# Substitutions in a minibinder against a GntR family regulator

The target was a GntR family transcriptional regulator from Actinomycetota.

Target sequence, possibly a single domain: MVLRLDADAAIPLFEQLRAQLSVMVAVGRLEPGSRLPTVRYMATQLDLAPGTIARTYHELERDGVLEGRGRRGTFVVDEPAHSEPVQERRERTQTAAHRFAFELRQLGVGPETAREALDAAFRELEDSEMGSGA

Starting binder: MTEKEKFKKVFALTMQFIAEQKEEYPNHEEGQAWLSDLKEAVLSLEDSYDLSLLMHTYRVMSGELDEAVGEEALLEAIEATQEKIEEIANQ

Computed backbone of the complex, before any changes:
Amino acid sequence: MVLRLDADAAIPLFEQLRAQLSVMVAVGRLEPGSRLPTVRYMATQLDLAPGTIARTYHELERDGVLEGRGRRGTFVVDEPAHSEPVQERRERTQTAAHRFAFELRQLGVGPETAREALDAAFRELEDSEMGSGA
Amino acid sequence: MTEKEKFKKVFALTMQFIAEQKEEYPNHEEGQAWLSDLKEAVLSLEDSYDLSLLMHTYRVMSGELDEAVGEEALLEAIEATQEKIEEIANQ
């Protein structure tokens, strides 16, 4: 697994890692159902504190990107298995949108730029599905 | 119990677990490395008062410790501490 972290960038390393892992899951480079490296192994490979990795995994679990399976470790959730009732899907969509808007507002990003970023993210997901032969 | 009080109790329990297992396995190099990494991660949370993250950190890294060491007594200690953490969290 290859990650590109830039200690000199304005964005903290934690946020860089979270974003890159999320993208890797979204584009299929981290396959659904696969096990992530241990916190300790990842920390060693990236030369980051173990707490930084643990926090990253925790945030991605809260995002619904990863799931913990107890002693078996941390896994990529399956995509696109969405069997939830329509009402739950609407509520989760609203929650995700509020989180997105809140995080971008904290960065000083306005709605127009936020919409452009969202559109780009969806295009990347479509490119990944075509590229991987999903 | 307030969330701050829960955090402090869980933090203390986790630190106690780490100290006890470091004493129990003084010559287990891989286990000592895992316990040191767990300690570092837990200490980084000391002023956060983020109970969810603390509980998650313990659960994940103690599971990695269990896998790496594989001793029955260690697993029992991990599970006993997890039970105490959950009891505090649910108060």
């Amino acid at each position: 697994m290859v990650l590109r972290l830039d200690a000199d960038a304005a964005i903290p390393l934690f946020e860089q890692l979270r974003a890159q892992l999320s993208v890797m899951v979204a584009v299929g480079r981290l396959e659904p159902g696969s096990r992530l490296p241990t916190v300790r192994y990842m920390a060693t490979q990236l030369d980051l504190a173990p707490g930084t990795i643990a926090r990253t995994y925790h945030e991605l679990e809260r995002d619904g990107v990863l799931e913990g399976r107890g002693r078996r470790g941390t896994f990529v959730v399956d995509e696109p298995a969405h069997s939830e009732p329509v009402q739950e899907r609407r509520e989760r969509t609203q929650t995700a949108a509020h989180r997105f808007a809140f995080e971008l507002r904290q960065l000083g990003v306005g709605p127009e730029t936020a919409r452009e970023a969202l559109d780009a993210a969806f295009r990347e997901l479509e490119d990944s599905e075509m590229g991987s032969g999903a | 119990m307030t969330e701050k009080e829960k955090f402090k109790k869980v933090f203390a329990l986790t630190m106690q677990f780490i100290a006890e297992q470091k004493e129990e396995y003084p010559n287990h190099e891989e286990g000592q490395a895992w316990l040191s990494d767990l300690k570092e991660a837990v200490l980084s949370l000391e002023d956060s008062y983020d109970l969810s993250l603390l509980m998650h950190t313990y659960r994940v890294m103690s599971g990695e410790l269990d896998e790496a060491v594989g001793e029955e007594a260690l697993l029992e200690a991990i599970e006993a501490t997890q039970e105490k953490i959950e009891e505090i969290a649910n108060q």

Every structure and binding effect described here was computed, not measured.

## Helices 2 and 3 at the target surface

The first variant, A41D/E67Y, seemed to hurt predicted binding badly. In the starting binder, Ala41 on helix 2 grazed target Pro50 and Gly51, while Glu67 on helix 3 formed a salt bridge with target Arg35. The variant could not be placed reliably on the target. A carboxylate in a tight spot or the loss of a charge pair may have been responsible.

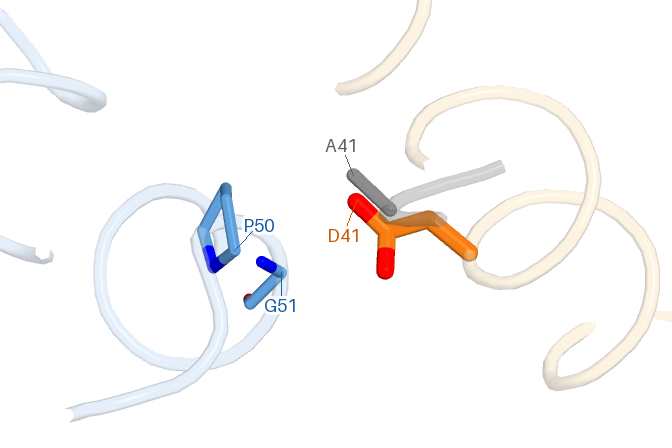
A41D beside target Pro50 and Gly51, with the old side chain gray, the new one orange and target residues blue. Here and below, any dashes link polar atoms that lie close in one sampled model; the text counts only contacts that most of the models share.

S52E/E64T appeared to impair modelled binding severely. Binder Ser52 had hydrogen-bonded to target His58, and binder Glu64 had rested against target Thr38 and Val39 while bonding to the backbone of Val39 and Arg40. No dependable complex emerged. Threonine was plausibly too short to reach that backbone, although S52E could also have contributed.

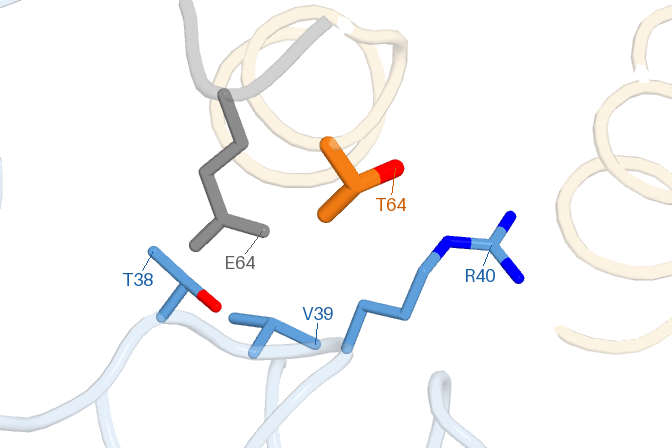
E64T near target Thr38, Val39 and Arg40.

Next came W34D/L45I, which was predicted to hurt binding greatly. Binder Trp34 had lain against target Arg40, whereas binder Leu45 had no consistent contact. The variant's binding mode was uncertain, so the cost may have come from removing a ring beside the arginine or from disturbing helix 2.

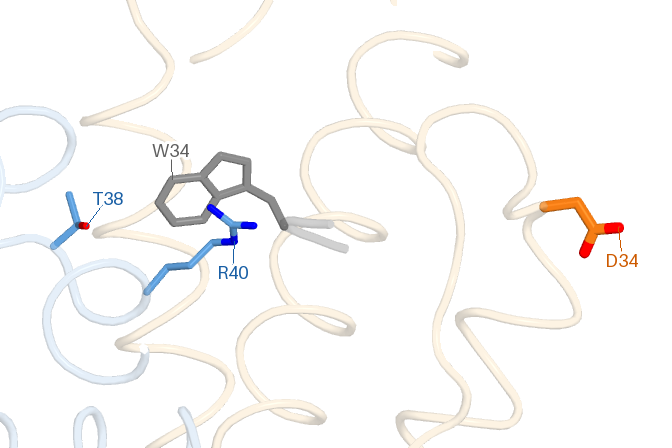
W34D, overlaid on the earlier design's pose, with target Thr38 and Arg40.

For S44E alone, computed binding worsened sharply. Binder Ser44 had only brushed target Gly51, and the glutamate variant had no convincing docked position. Glycine lets a partner come close to the backbone, which probably left little room for a long, charged side chain.

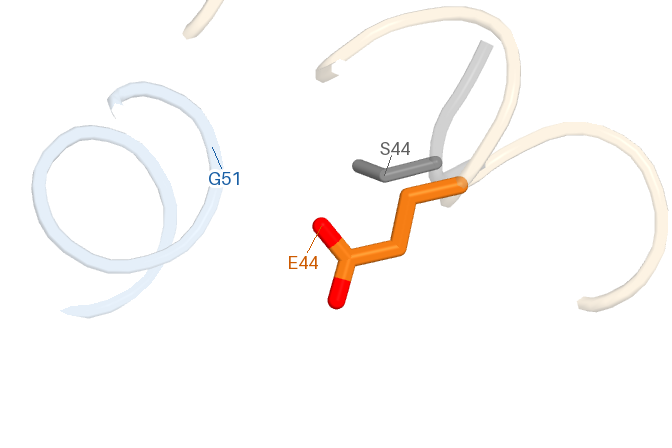
S44E, overlaid on the earlier design's pose, with target Gly51.

The V60H variant's predicted engagement with the target faded drastically. Binder Val60 had lightly touched target Val39 and Thr74, and with histidine the complex could not be modelled with confidence. A polar ring may have suited this partly hydrophobic spot poorly. The starting design remained the current lead.

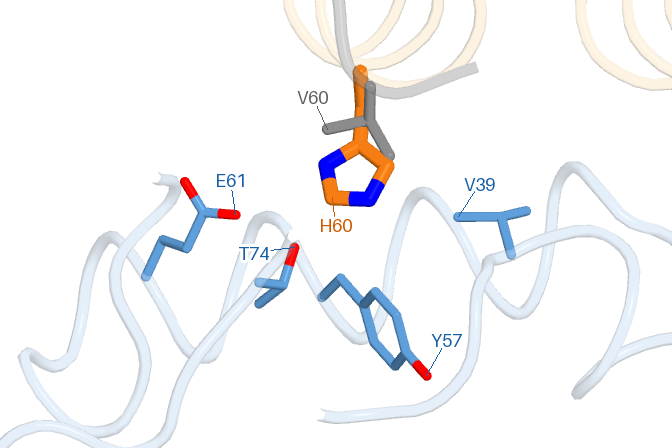
V60H among target Val39, Tyr57, Glu61 and Thr74.

## The middle of helix 3 and its surroundings

Under M55R/L65A, the modelled interface became stronger, and this variant became the current lead. Neither binder position made steady contact with the target before or after. Elsewhere, binder Glu40 gained a hydrogen bond to the backbone of target Gly51, binder Val60 settled against target Val39, and binder Met61 moved from target Val39 to Arg40. That suggested an indirect adjustment of the fit, which could not be credited to either substitution alone.

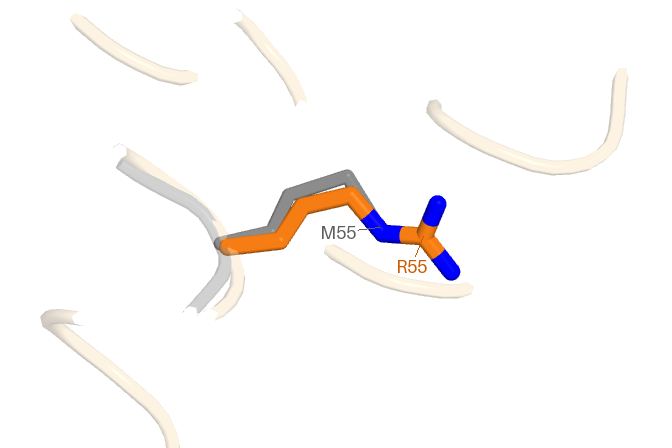
M55R, with no target residue close enough to be drawn.

E40Q/V60L seemed to hurt predicted binding and was dropped. Binder Gln40 kept the bond to target Gly51, binder Leu60 reached target Ala54 and Tyr57 as well as Val39, and binder His56 gained packing against target Glu61. These contacts did not explain the decline: touching more of the target was no guarantee of improvement.

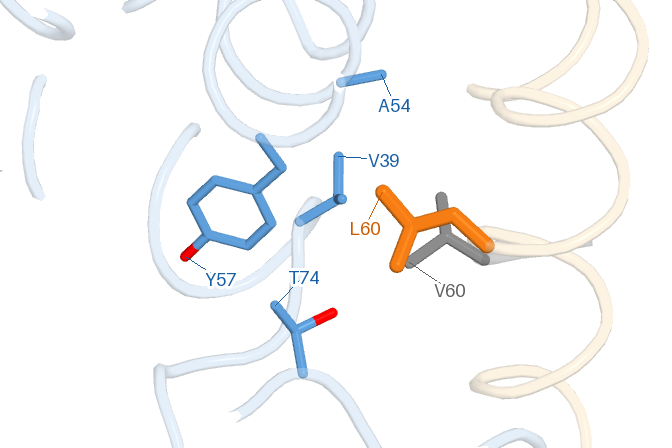
V60L among target Val39, Ala54, Tyr57 and Thr74.

H56F appeared to improve computed binding and joined the current lead. Binder His56 had sat against target Tyr57 and His58 and hydrogen-bonded to target Glu61. Phenylalanine gave up that bond but packed against all three, while binder Arg59 gained a salt bridge to target Glu61. The hydrophobic ring probably covered this aromatic patch better, with arginine taking over as the carboxylate's polar partner.

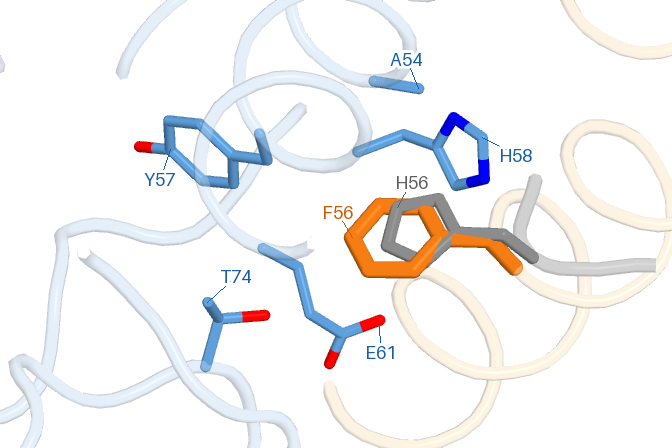
H56F with target Ala54, Tyr57, His58, Glu61 and Thr74.

## Helix 2 contacts and outlying positions

Then came W34H/S44E, predicted to hurt binding severely. Binder Trp34 had leaned on target Arg40 and binder Ser44 had skimmed target Gly51, but the variant gave no trustworthy arrangement. S44E had already been very damaging alone, making it the likelier cause.

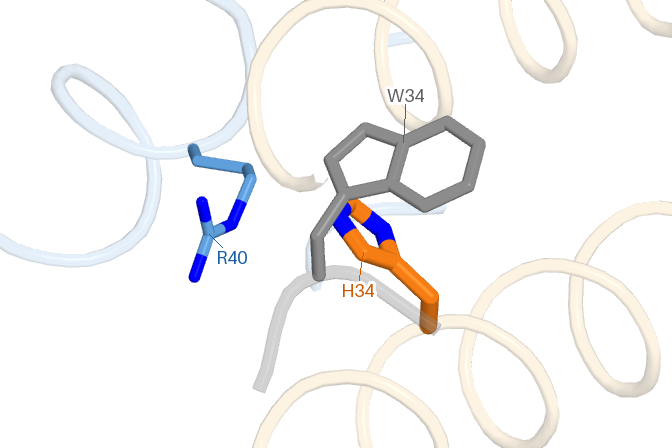
W34H, overlaid on the earlier design's pose, with target Arg40.

With A41V/S52P, modelled binding worsened greatly. Binder Val41 pressed on target Pro50 more than alanine had, while binder Pro52 lost serine's hydrogen bond and scarcely reached target His58. Binder Asp37 and Thr57 also lost their packing against target Pro50 and Ala54, respectively. Added bulk may have pushed the surfaces apart, or proline may have altered helix 3 as well as removing a hydroxyl.

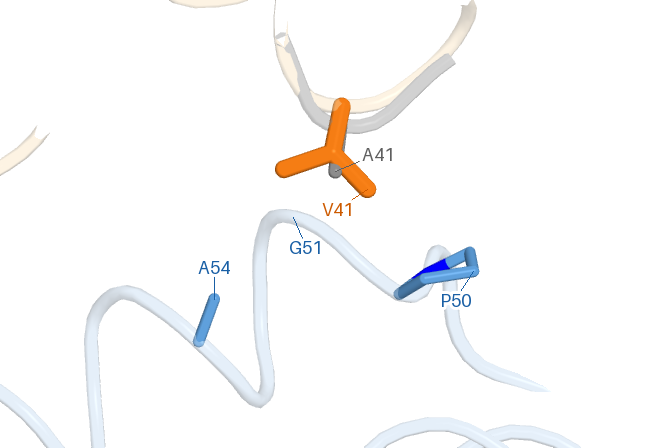
A41V beside target Pro50, Gly51 and Ala54.

The F11Y/D47N variant's engagement was predicted to intensify, and both substitutions entered the current lead. Binder position 11 lay in helix 1 and position 47 in a loop, neither in lasting contact with the target before or after. One substitution added a hydroxyl and the other removed a negative charge, but the contacts offered no explanation for the gain.

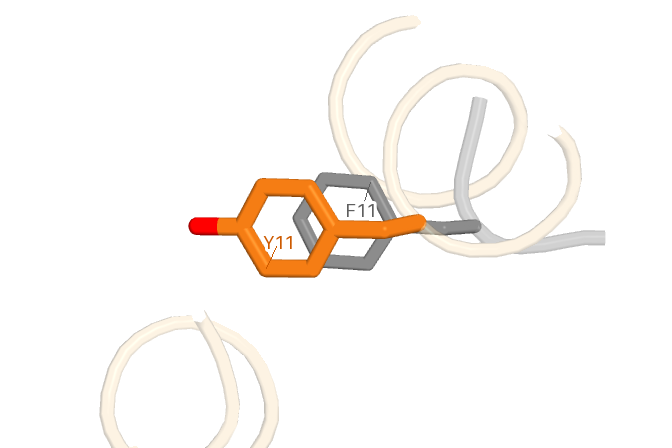
F11Y, with no target residue close enough to be drawn.

Under D37I/E67Y, the computed interface became far weaker. Binder Ile37 retained aspartate's packing against target Arg40 and Pro50 but not its salt bridge to Arg40. Binder Tyr67 exchanged the bridge to target Arg35 for a glancing touch on target Arg71. Binder Trp34 and Met61 also left target Arg40, and the bond to target Gly51 vanished. New packing around target Pro50 and Val39 apparently could not compensate.

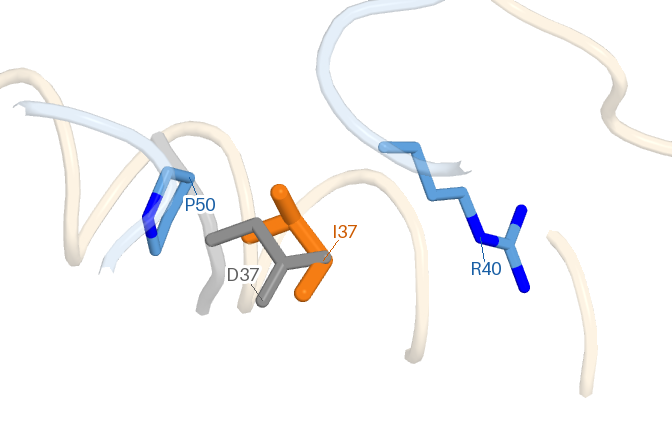
D37I against target Arg40 and Pro50.

E40I/L53T seemed to hurt predicted binding heavily. Binder Glu40 had bonded to the backbone of target Gly51, and binder Leu53 had nestled against target Arg55 and His58. No reliable placement was found. Isoleucine's side chain cannot hydrogen-bond and threonine offers less hydrophobic surface than leucine, so either could have mattered.

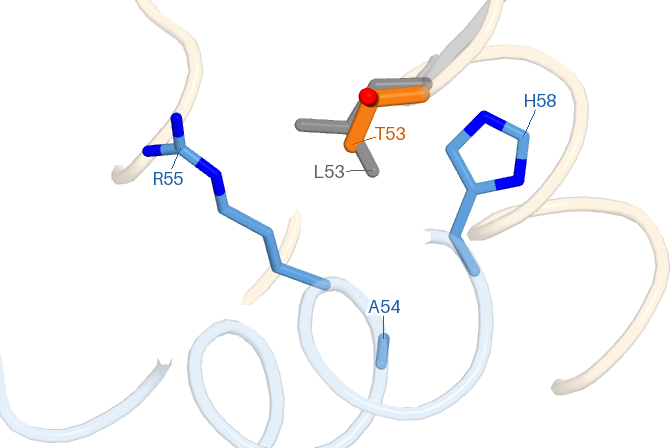
L53T near target Ala54, Arg55 and His58.

## Around target Thr38, Val39 and Arg40

E64S/E79W appeared to impair modelled binding greatly. Binder Ser64 lost glutamate's packing and its bond to the backbone of target Val39, merely grazing target Thr38 and Arg40. On helix 4, binder Trp79 lay against target Arg71 in place of a salt bridge. The bridge from binder Asp66 to that arginine also disappeared, as did the bond from binder Glu40 to target Gly51. The combined loss of polar anchors was a plausible cause.

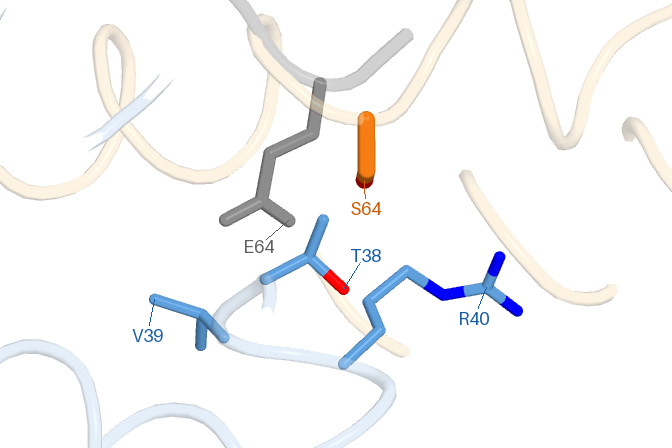
E64S near target Thr38, Val39 and Arg40.

E64D came next, and it was predicted to hurt binding. Binder Asp64 still met target Thr38 but lost both the packing and the backbone bond with target Val39, although binder Met61 regained contact there. Since the charge was unchanged, glutamate's extra reach was probably what counted.

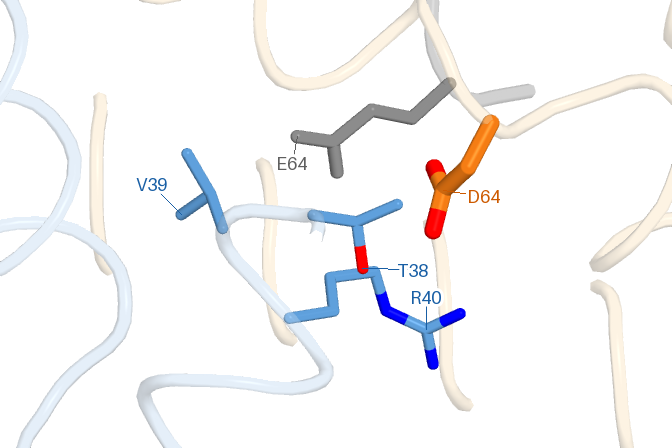
E64D near target Thr38, Val39 and Arg40.

For W34H alone, computed binding roughly held, and the current lead kept tryptophan. Binder His34 still lay against target Arg40, suggesting that a smaller ring sufficed. Other contacts shuffled: for example, binder Glu64 gained a backbone bond to target Arg40, while binder Glu40 lost its bond to target Gly51. This further implicated S44E in the earlier W34H/S44E result.

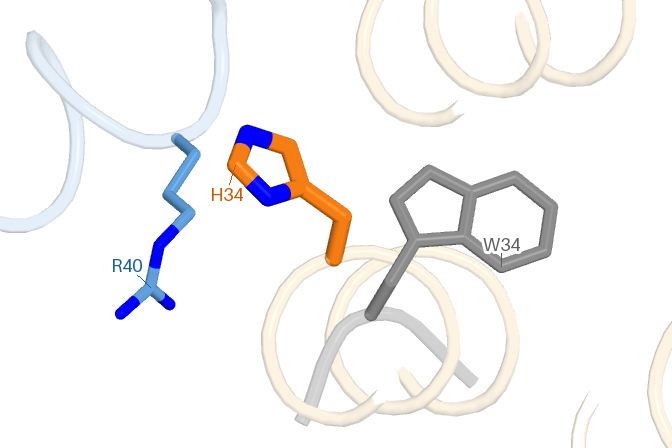
W34H against target Arg40.

The T57Y/V60T variant's predicted engagement faded steeply. Binder Thr57 had fitted against target Ala54 and binder Val60 against target Val39, and the variant yielded no credible complex. Tyrosine may have been too large for the first site, or threonine too polar for the second.

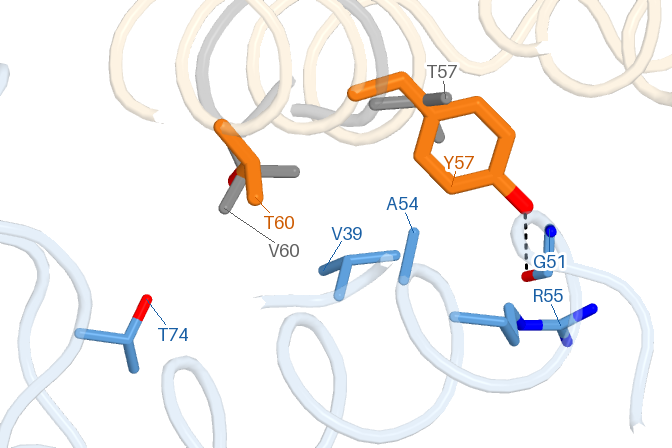
T57Y/V60T with target Val39, Gly51, Ala54, Arg55 and Thr74.

## The whole interface

The best design carried F11Y/D47N/M55R/H56F/L65A. It was predicted to bind far better than the start, with a confidently modelled interface.

Final binder: MTEKEKFKKVYALTMQFIAEQKEEYPNHEEGQAWLSDLKEAVLSLENSYDLSLLRFTYRVMSGEADEAVGEEALLEAIEATQEKIEEIANQ

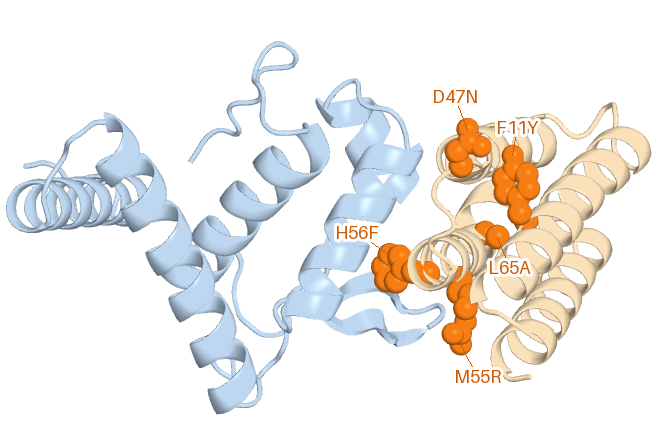
The final complex, with the target pale blue, the binder pale orange and side chains that differ from the start as orange spheres.

On binder helix 3, the predictions favored a hydrophobic aromatic ring at position 56 against target Tyr57 and His58, with binder Arg59 pairing with target Glu61. They also favored a full-length glutamate at binder position 64, reaching the backbone of target Val39, and valine at 60 beside it. On helix 2, they preferred the small Ser44 near target Gly51 and accepted either tryptophan or histidine at 34 against target Arg40.

Other preferences rested only on paired substitutions and were less certain. In the binder, these were compact Ala41 and Thr57, hydrophobic Leu53, hydrogen-bonding Glu40 and Ser52, and acidic Asp37, Glu67 and Glu79, facing target Arg40, Arg35 and Arg71, respectively.

Overall, the predictions argued against enlarging small residues near target Pro50, Gly51 and Ala54, shortening binder Glu64, or trading salt bridges for hydrophobic bulk. They also favored looking beyond the contact surface, since both M55R/L65A and F11Y/D47N improved modelled binding without steadily touching the target.